Designing a nanobody against ribose-5-phosphate isomerase A

How does a binder grip a surface where positive, negative and oily side chains lie close together? Covering a charge costs it its water, so the binder must balance nonpolar packing with suitable polar partners. That is the problem at this largely helical site on ribose-5-phosphate isomerase A from Nitrobacter hamburgensis.

The target sequence is: MTLDALKRQAAARALEYVEDGMRLGLGTGSTAKHFVELLGERVRDGLKVVGVPTSEATRADAERCGIPLTTLDDLDRLDLTVDGADEIDPDLNLIKGGGGALLREKIVAAASERMIVIADETKWVAGLGRFPLPIEVIPFGLAATRRAIAEAFTKAGASGQMVVRKGPDGLAFVTDGGHWIFDAHLGQIPDASHLAGLLNPIPGVVEHGLFIGLARVAMLAGAQGIRVVERR

The starting nanobody is: EVQLLESGGGLVQPGGSLRLSCAASGRPISKNIMAWFRQAPGKERELVSEIGRFGYIIYADSVKGRFTISRDNSKNTLYLQMNSLKPEDTAVYYCNALVFRGFDEDSYWGQGTLVTVSS

The predicted pose of the binder on its target:
């Protein structure tokens, strides 16, 4: 079975949690795209929901699928967000941001009563950090921000190379919010919650890919079917 | 409450076929995720196949192409057609219903039916 087929299975299982009248956060990335497509089929069959997209890409996909959309200015709370992840650990802490949408994804998840993370089983890891940690930064004062981030890594027992993410034109990738991303190649993150607490106060850091305490449930598709893991 | 009763197990030769049935009561099966699990002696219970409320179907890789899950909503019955049976398919087969109450879910199990593939 292909990884894409597994992603679709995880998305299909998350759809079982959707009920009429829900206000939904719509994730970004290949796994979340399957969820948006499957949700669109149910909406065309009469399911009454409204979505808040986590990116311009997701907004376009959701519109194409016929899903009614709104904003977090119209709704200040959501019932359920469904989104993917680059890594998921046993405490359901996540690395996200490989797709460059982490800021809106985190805002939408934080506004939701529940977050379900959907992934193929290869995303399940014993400890976070093999996937490079995305850190969204303001370009102003980049060298100072880089140094402050490196100091935070050291205080958290981590180290590694930071690389400015490039877009398809070979220039710095620009997020939907107008920011840049450092990809931090840490290899391992001994205490993800501690590192998150050190990163957020840095003035040049907008947000980062450590999603701490946000996911309630993970749905992992693998050769043995769907594994559902709940946060303790 | 959901009550589940499996039937159709038995002794069969390698390469043979069996059809398992799960008669459900208390709640329409169309409103649940329905599944077949199996447990061989000394092993953990494993998913065989699952069918969702909206019709998605999952098969474990070990049974794909040989087993077919289906349901008959008018009879409130879940089925598992098992073809090309192998000794490795020997297990107690359980019917499972996953019932949603908002974001909470309750899992209901039948008592199981034994399938033995002679070797």
């Amino acid at each position: 079975m292909t990884l894409d087929a597994l992603k679709r299975q995880a998305a299909a299982r998350a759809l079982e949690y959707v009920e009429d009248g829900m206000r939904l956060g719509l994730g970004t990335g290949s796994t979340a795209k399957h969820f948006v497509e499957l949700l669109g089929e149910r909406v065309r069959d009469g399911l009454k929901v409204v979505g808040v997209p986590t990116s311009e890409a997701t907004r376009a996909d959701a519109e194409r699928c016929g899903i009614p959309l709104t904003t977090l200015d119209d709704l200040d709370r959501l019932d359920l967000t469904v989104d993917g992840a680059d890594e998921i650990d046993p405490d359901l802490n996540l690395i996200k941001g490989g797709g460059g949408a982490l800021l809106r994804e985190k805002i939408v998840a934080a506004a939701s009563e529940r977050m379900i993370v959907i992934a193929d089983e290869t995303k399940w890891v014993a400890g976070l950090g093999r996937f490079p940690l995305p850190i969204e930064v303001i370009p102003f004062g980049l060298a100072a921000t880089r140094r402050a981030i490196a100091e935070a890594f050291t205080k958290a027992g981590a180290s590694g190379q930071m690389v400015v993410r490039k877009g398809p034109d070979g220039l710095a990738f620009v997020t939907d919010g107008g920011h840049w991303i450092f990809d931090a190649h840490l290899g391992q993150i001994p205490d993800a919650s501690h590192l998150a607490g050190l990163l957020n106060p840095i003035p040049g850091v907008v947000e980062h890919g450590l999603f701490i305490g946000l996911a309630r449930v993970a749905m992992l598709a693998g050769a043995q079917g769907i594994r559902v893991v709940e946060r303790r | 409450e959901v009550q589940l009763l499996e039937s159709g197990g038995g002794l069969v030769q390698p390469g043979g076929s069996l059809r398992l049935s799960c008669a459900a009561s208390g709640r329409p099966i169309s409103k649940n995720i329905m599944a077949w699990f199996r447990q061989a002696p000394g092993k953990e219970r494993e998913l065989v196949s699952e069918i969702g409320r909206f019709g998605y179907i999952i098969y474990a890789d070990s049974v794909k192409g040989r087993f077919t899950i289906s349901r008959d909503n008018s009879k409130n019955t879940l089925y598992l057609q098992m073809n090309s049976l192998k000794p490795e398919d020997t297990a107690v087969y359980y019917c499972n219903a996953l019932v949603f109450r908002g974001f909470d879910e309750d899992s209901y199990w039948g008592q199981g039916t034994l399938v033995t593939v002679s070797s």

Numbering is sequential along each chain and follows no antibody scheme. The nanobody's three binding loops, CDR1, CDR2 and CDR3, gather around the target's Arg13, Glu16 and Tyr17. Every swap is made in the incumbent, the best nanobody so far. All structures and binding effects here are computed predictions, and none is an experimental measurement.

1. What happens when F100L replaces an aromatic ring in CDR3 with a smaller, branched side chain? Computed binding goes up sharply, and this design becomes the incumbent. Leucine lies against target Glu16 and Tyr17 just as phenylalanine does, while binder Tyr56 loses its packing with target Arg13 and Glu16. Leucine may fit the space more comfortably, but the contacts do not explain so large a gain.

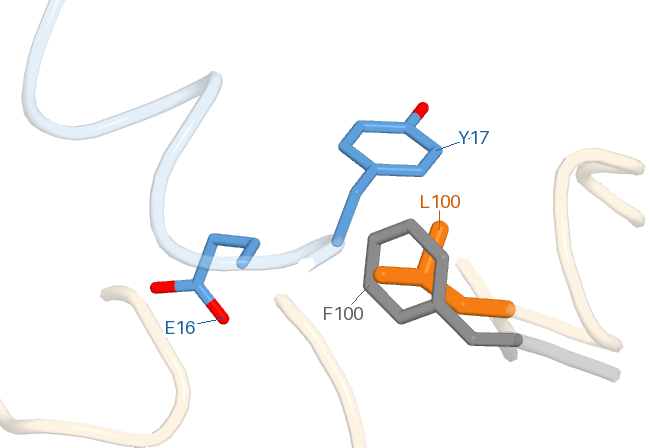
F100L beside target Glu16 and Tyr17, with the old side chain gray, the new one orange and target residues blue. Each close-up shows one of several predicted models, with close polar atoms joined by dashes; the text follows the consensus of the predictions, so the two can differ.

2. Does it matter if E50D shortens an acidic side chain in CDR2? Computed binding is about the same, and the incumbent stays. Binder Glu50 forms a salt bridge with target Arg13, whereas aspartate makes no lasting contact; binder Tyr56 meanwhile picks up target Leu15. The bridge seems dispensable, or else its loss is offset.

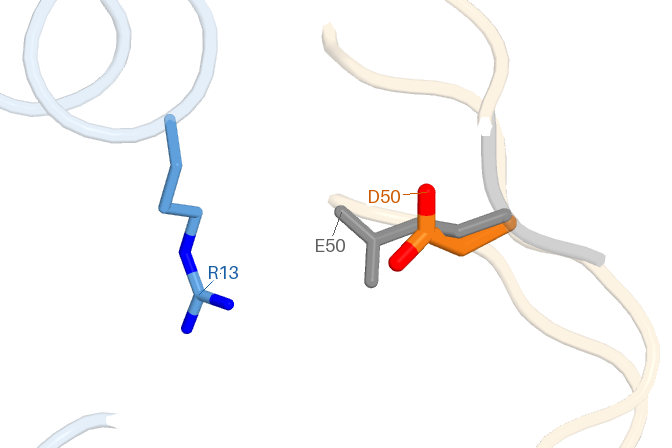
E50D with target Arg13.

3. What comes of adding two hydroxyl groups to CDR2 through F54Y/I58S? The design is far inferior by the score. Tyr54 keeps the phenylalanine's contacts with target Leu15, Glu16 and Arg42 and hydrogen-bonds to the backbone of target Val18. Ser58 only grazes target Gln9, where isoleucine rests against both Gln9 and Ile226. Binder Arg53 gains a salt bridge to target Glu19. The new polar contacts may not repay the lost packing, though either swap could be responsible.

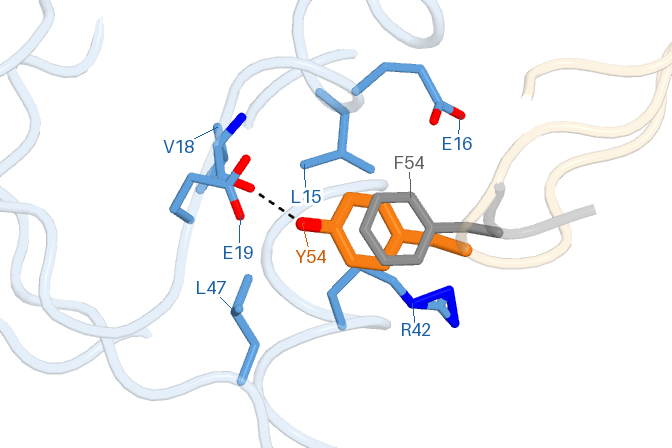
F54Y among target Leu15, Glu16, Val18, Glu19 and Arg42.

4. How does a larger ring fare in CDR2, with Y56W? Computed binding goes down steeply. The incumbent's Tyr56 lies against target Gln9 and Ala12, while tryptophan meets Arg8 and Ala12. The bulkier ring may sit less well along this helix, although the exchange of neighbours hardly accounts for the size of the drop.

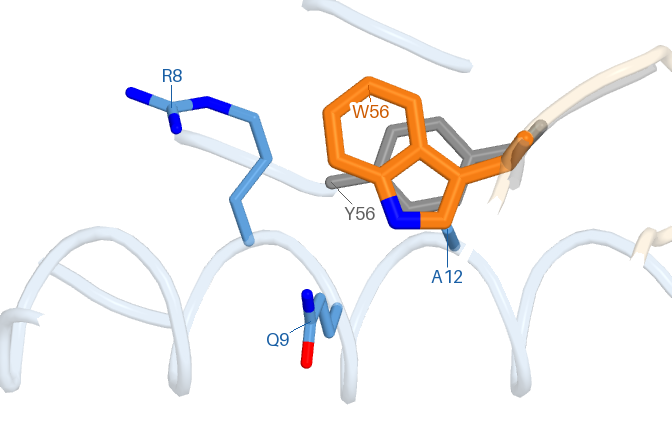
Y56W with target Arg8, Gln9 and Ala12.

5. Suppose R53G/F103T trims both CDR2 and CDR3: what follows? By the score, the result is far inferior, and it has no reliable bound arrangement. In the incumbent, Arg53 holds target Glu16 through packing, a salt bridge and hydrogen bonds involving both backbones, while Phe103 touches target Tyr17, Leu80 and Arg114. Removing both side chains plausibly removes two anchors, but their separate costs are unknown.

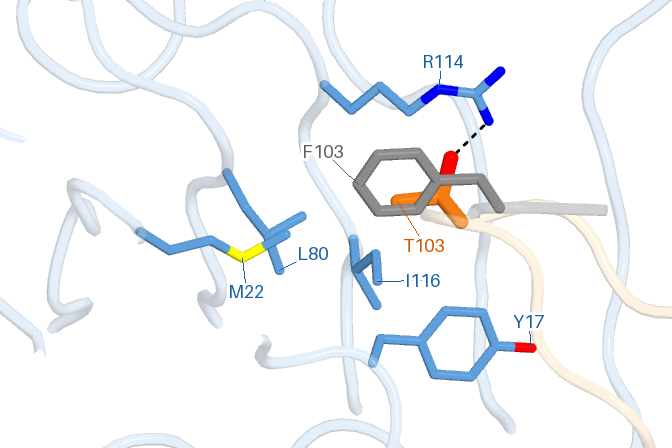
F103T near target Tyr17, Met22, Leu80 and Arg114.

6. What does reversing a CDR2 charge with E50R do? It sends computed binding far down. The salt bridge to target Arg13 disappears and Arg50 finds no stable partner, though binder Arg53 gains a bridge to target Glu19. Since aspartate loses the same Arg13 bridge harmlessly, the likelier trouble is placing a long, positive side chain near the target's arginine.

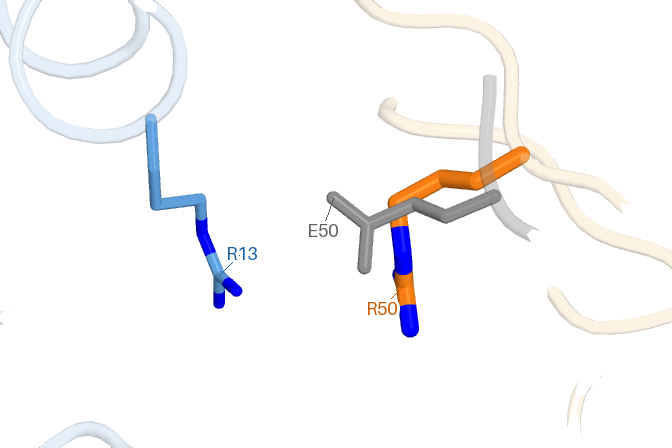
E50R with target Arg13.

7. And if F103L exchanges a CDR3 phenylalanine for leucine? This design is inferior by the score. Leucine still touches target Tyr17 and Arg114 but no longer reaches Leu80. The ring probably covers this patch more fully, so the same chemical swap can have opposite effects at binder positions 100 and 103.

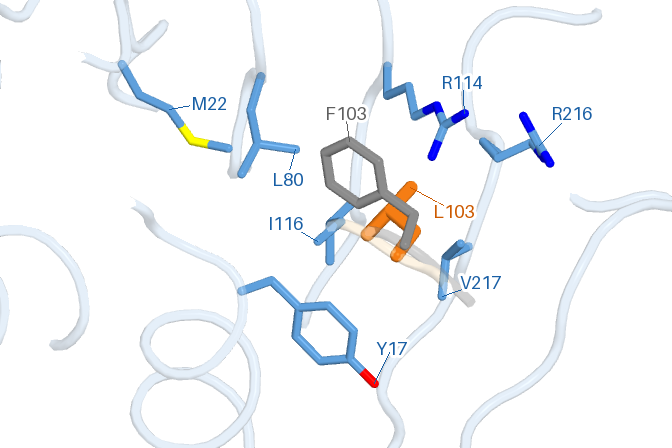
F103L amid target residues including Tyr17, Leu80 and Arg114.

8. Where does G52R/L100N lead, with a new charge in CDR2 and an amide in CDR3? Computed binding goes down heavily, and the nanobody cannot be placed with confidence. The incumbent's Gly52 just brushes target Glu16, and its Leu100 rests on target Glu16 and Tyr17. Arginine may crowd the interface, and asparagine may be too polar to replace leucine; the pair cannot separate these possibilities.

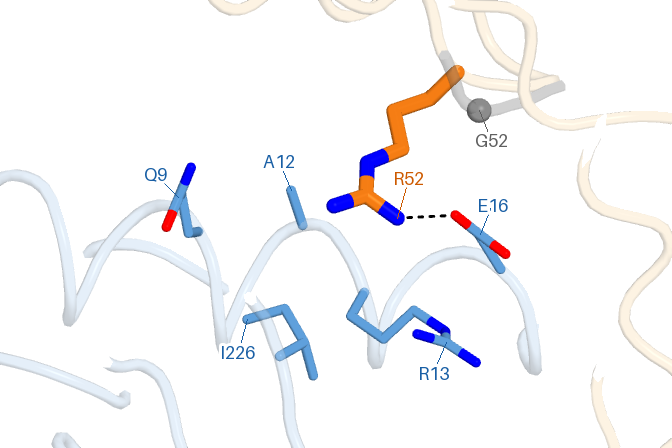
G52R near target Gln9, Ala12, Arg13, Glu16 and Ile226.

9. What should we expect from I29L/F54Y, two conservative swaps in CDR1 and CDR2? The pair proves inferior by the score. Neither isoleucine nor leucine at binder position 29 engages the target steadily. Tyr54 retains target Glu16 and Arg42 but loses the phenylalanine's contact with Leu15. Suspicion falls on the added hydroxyl, shared with design 3, although Leu29 could act indirectly through loop shape.

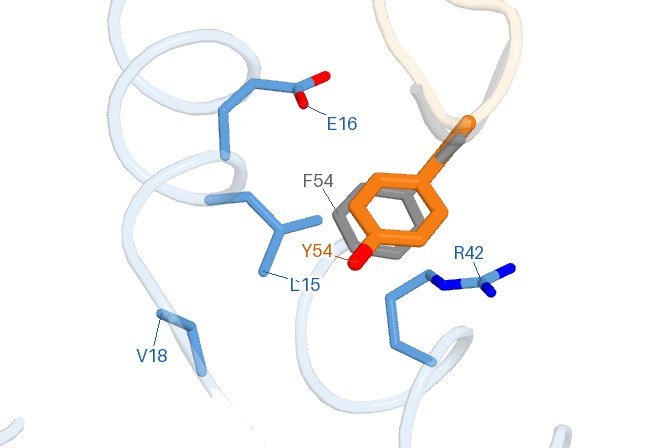
F54Y with target Leu15, Glu16, Val18 and Arg42.

10. How does I33K/E105I play out, adding a charge to CDR1 and taking one from CDR3? Computed binding goes a long way down, with no dependable pose. In the incumbent, Ile33 lies against target Arg13 and Glu16, and Glu105 both touches and hydrogen-bonds to target Tyr17. Lysine might be repelled by Arg13, and an isoleucine side chain cannot make that hydrogen bond. Either could contribute.

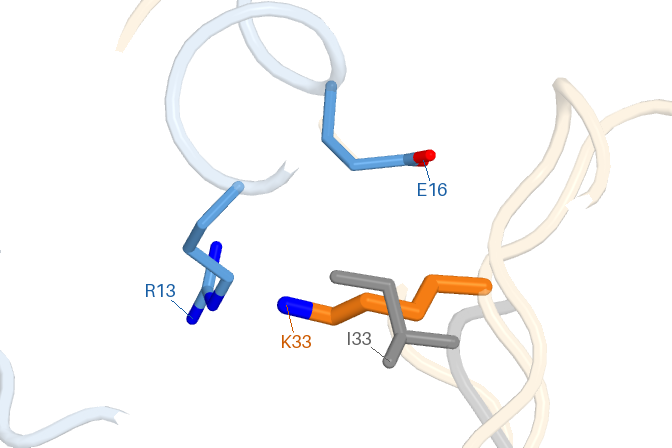
I33K beside target Arg13 and Glu16.

11. What if L98H/L100F puts two rings into CDR3? The design comes out far inferior by the score. Histidine, like leucine, only skims target Arg13, and binder position 100 keeps target Glu16 and Tyr17, so the contacts offer little explanation. Restoring Phe100 undoes the first swap and could well account for the loss, leaving histidine's effect uncertain.

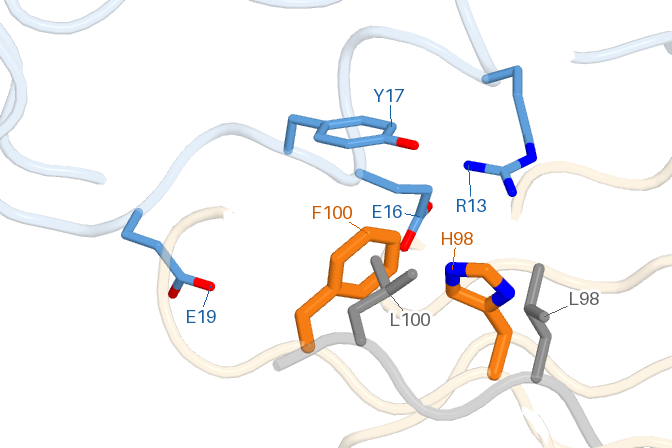
L98H/L100F with target Arg13, Glu16, Tyr17 and Glu19.

12. What if L98A/D104G pares back two CDR3 side chains? Computed binding goes up, and both swaps join F100L in a new incumbent. Ala98 gives up a marginal touch on target Arg13, while Gly104 makes a backbone hydrogen bond to target Tyr17, where aspartate has no regular partner. Elsewhere, binder framework residue Glu44 gains a hydrogen bond to target Gln224, and binder Arg101 a salt bridge to target Glu230. Binder Glu105 shifts its packing from target Tyr17 to Val228, and binder Phe54 leaves target Glu16. Glycine's flexibility and alanine's small size may let the loop resettle, but neither swap earns the credit alone.

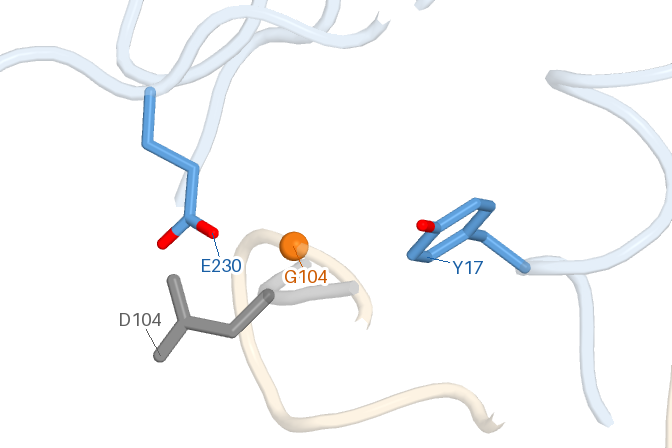
D104G with target Tyr17 and Glu230, the earlier binder laid onto the variant's pose.

13. How is an acid received in CDR1, through I33E? The design is far inferior by the score and yields no trustworthy complex. Binder Ile33 lies across target Arg13 and Glu16, presumably against the carbon portions of their side chains. Glutamate could attract the first but repel the second, mirroring lysine's problem in design 10. A nonpolar residue avoids both conflicts.

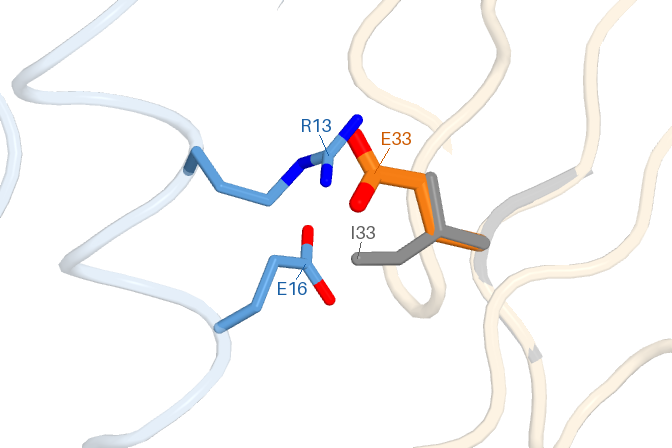
I33E with target Arg13 and Glu16, the variant laid onto the earlier design's pose.

14. What is the effect of Y56D, which trades a CDR2 ring for a short acid? Computed binding goes down markedly. In this incumbent, Tyr56 rests against target Ala12 and Leu38. Aspartate instead forms a salt bridge with target Arg42, while sitting near the like charge of target Glu41. Lost nonpolar packing and repulsion probably outweigh the bridge.

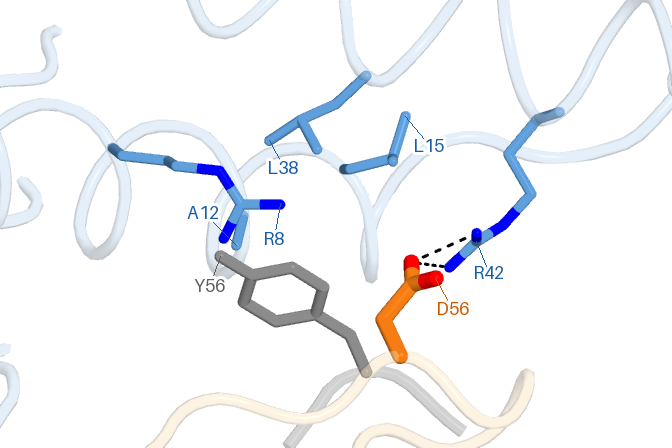
Y56D among target Arg8, Ala12, Leu15, Leu38 and Arg42.

15. What does the CDR2 swap I58S do by itself? Computed binding is essentially unchanged, so the incumbent keeps isoleucine. Packing against target Gln9 dwindles to a light touch, and binder Phe54 regains target Glu16. This tolerance points further toward Tyr54 as the liability in design 3, although the incumbent has changed since then.

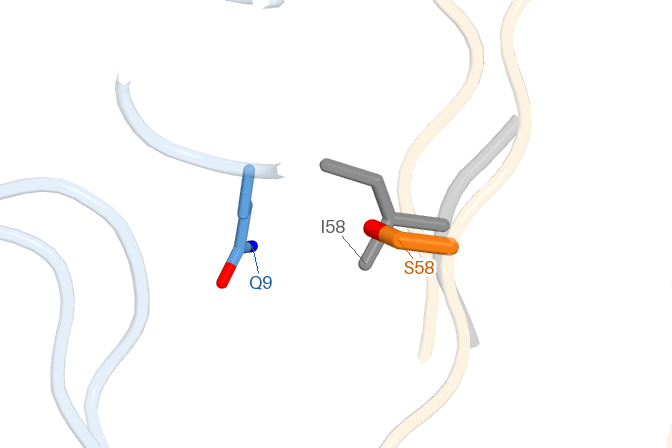
I58S beside target Gln9.

16. How does E50W/G102L fare, adding nonpolar bulk to CDR2 and CDR3? It is inferior by the score. Tryptophan replaces the salt bridge to target Arg13 with packing against target Ala12, Arg13 and Glu16. Leu102 makes a backbone hydrogen bond to target Arg114, whereas glycine scarcely meets target Tyr17. Binder Glu44 loses its hydrogen bond to target Gln224. The bulk may shift the nanobody unfavorably, but the cost cannot be assigned to one swap.

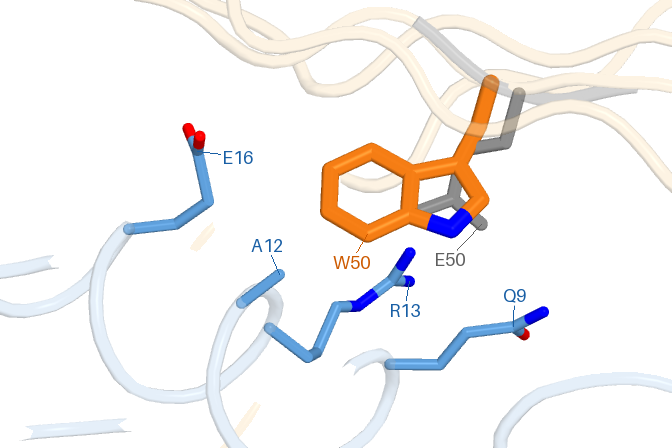
E50W with target Gln9, Ala12, Arg13 and Glu16.

The best design overall is design 12, carrying L98A/F100L/D104G. It is far superior to the start by the score, and its interface is predicted with confidence.

Its sequence is: EVQLLESGGGLVQPGGSLRLSCAASGRPISKNIMAWFRQAPGKERELVSEIGRFGYIIYADSVKGRFTISRDNSKNTLYLQMNSLKPEDTAVYYCNAAVLRGFGEDSYWGQGTLVTVSS

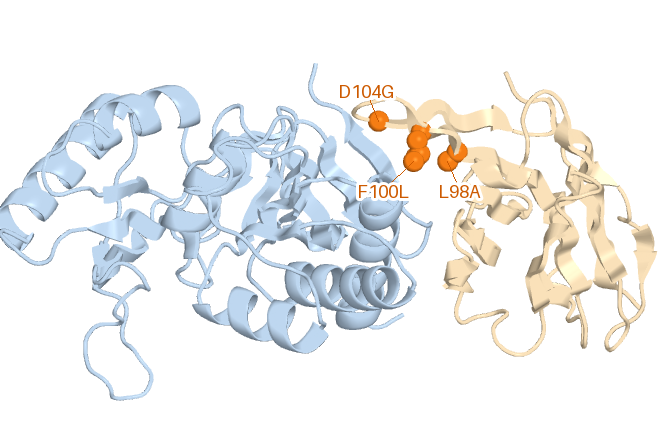
The whole final complex, with the target pale blue, the binder pale orange and side chains that differ from the start as orange spheres.

What, then, does this target want? Around its Arg13, Glu16 and Tyr17, the predictions favor branched, nonpolar side chains at binder positions 33 and 100. Polar partners accompany them: binder Arg53 holds target Glu16, and binder Glu105 meets target Arg13 and Tyr17, though neither is tested alone. The predictions also favor particular binder rings: tyrosine at 56, phenylalanine at 103 and probably phenylalanine at 54. In CDR3, the small Ala98 and Gly104 are favored as a pair, with new contacts to target Tyr17 and Glu230.

Binder position 50 accepts either acid, and position 58 tolerates serine. The predictions argue against arginine at 50, a charge at 33, phenylalanine at 100, leucine at 103, and tryptophan or aspartate at 56. On this mixed surface, they favor keeping well-fitted nonpolar packing over trading it for a charge that has a like-charged neighbour.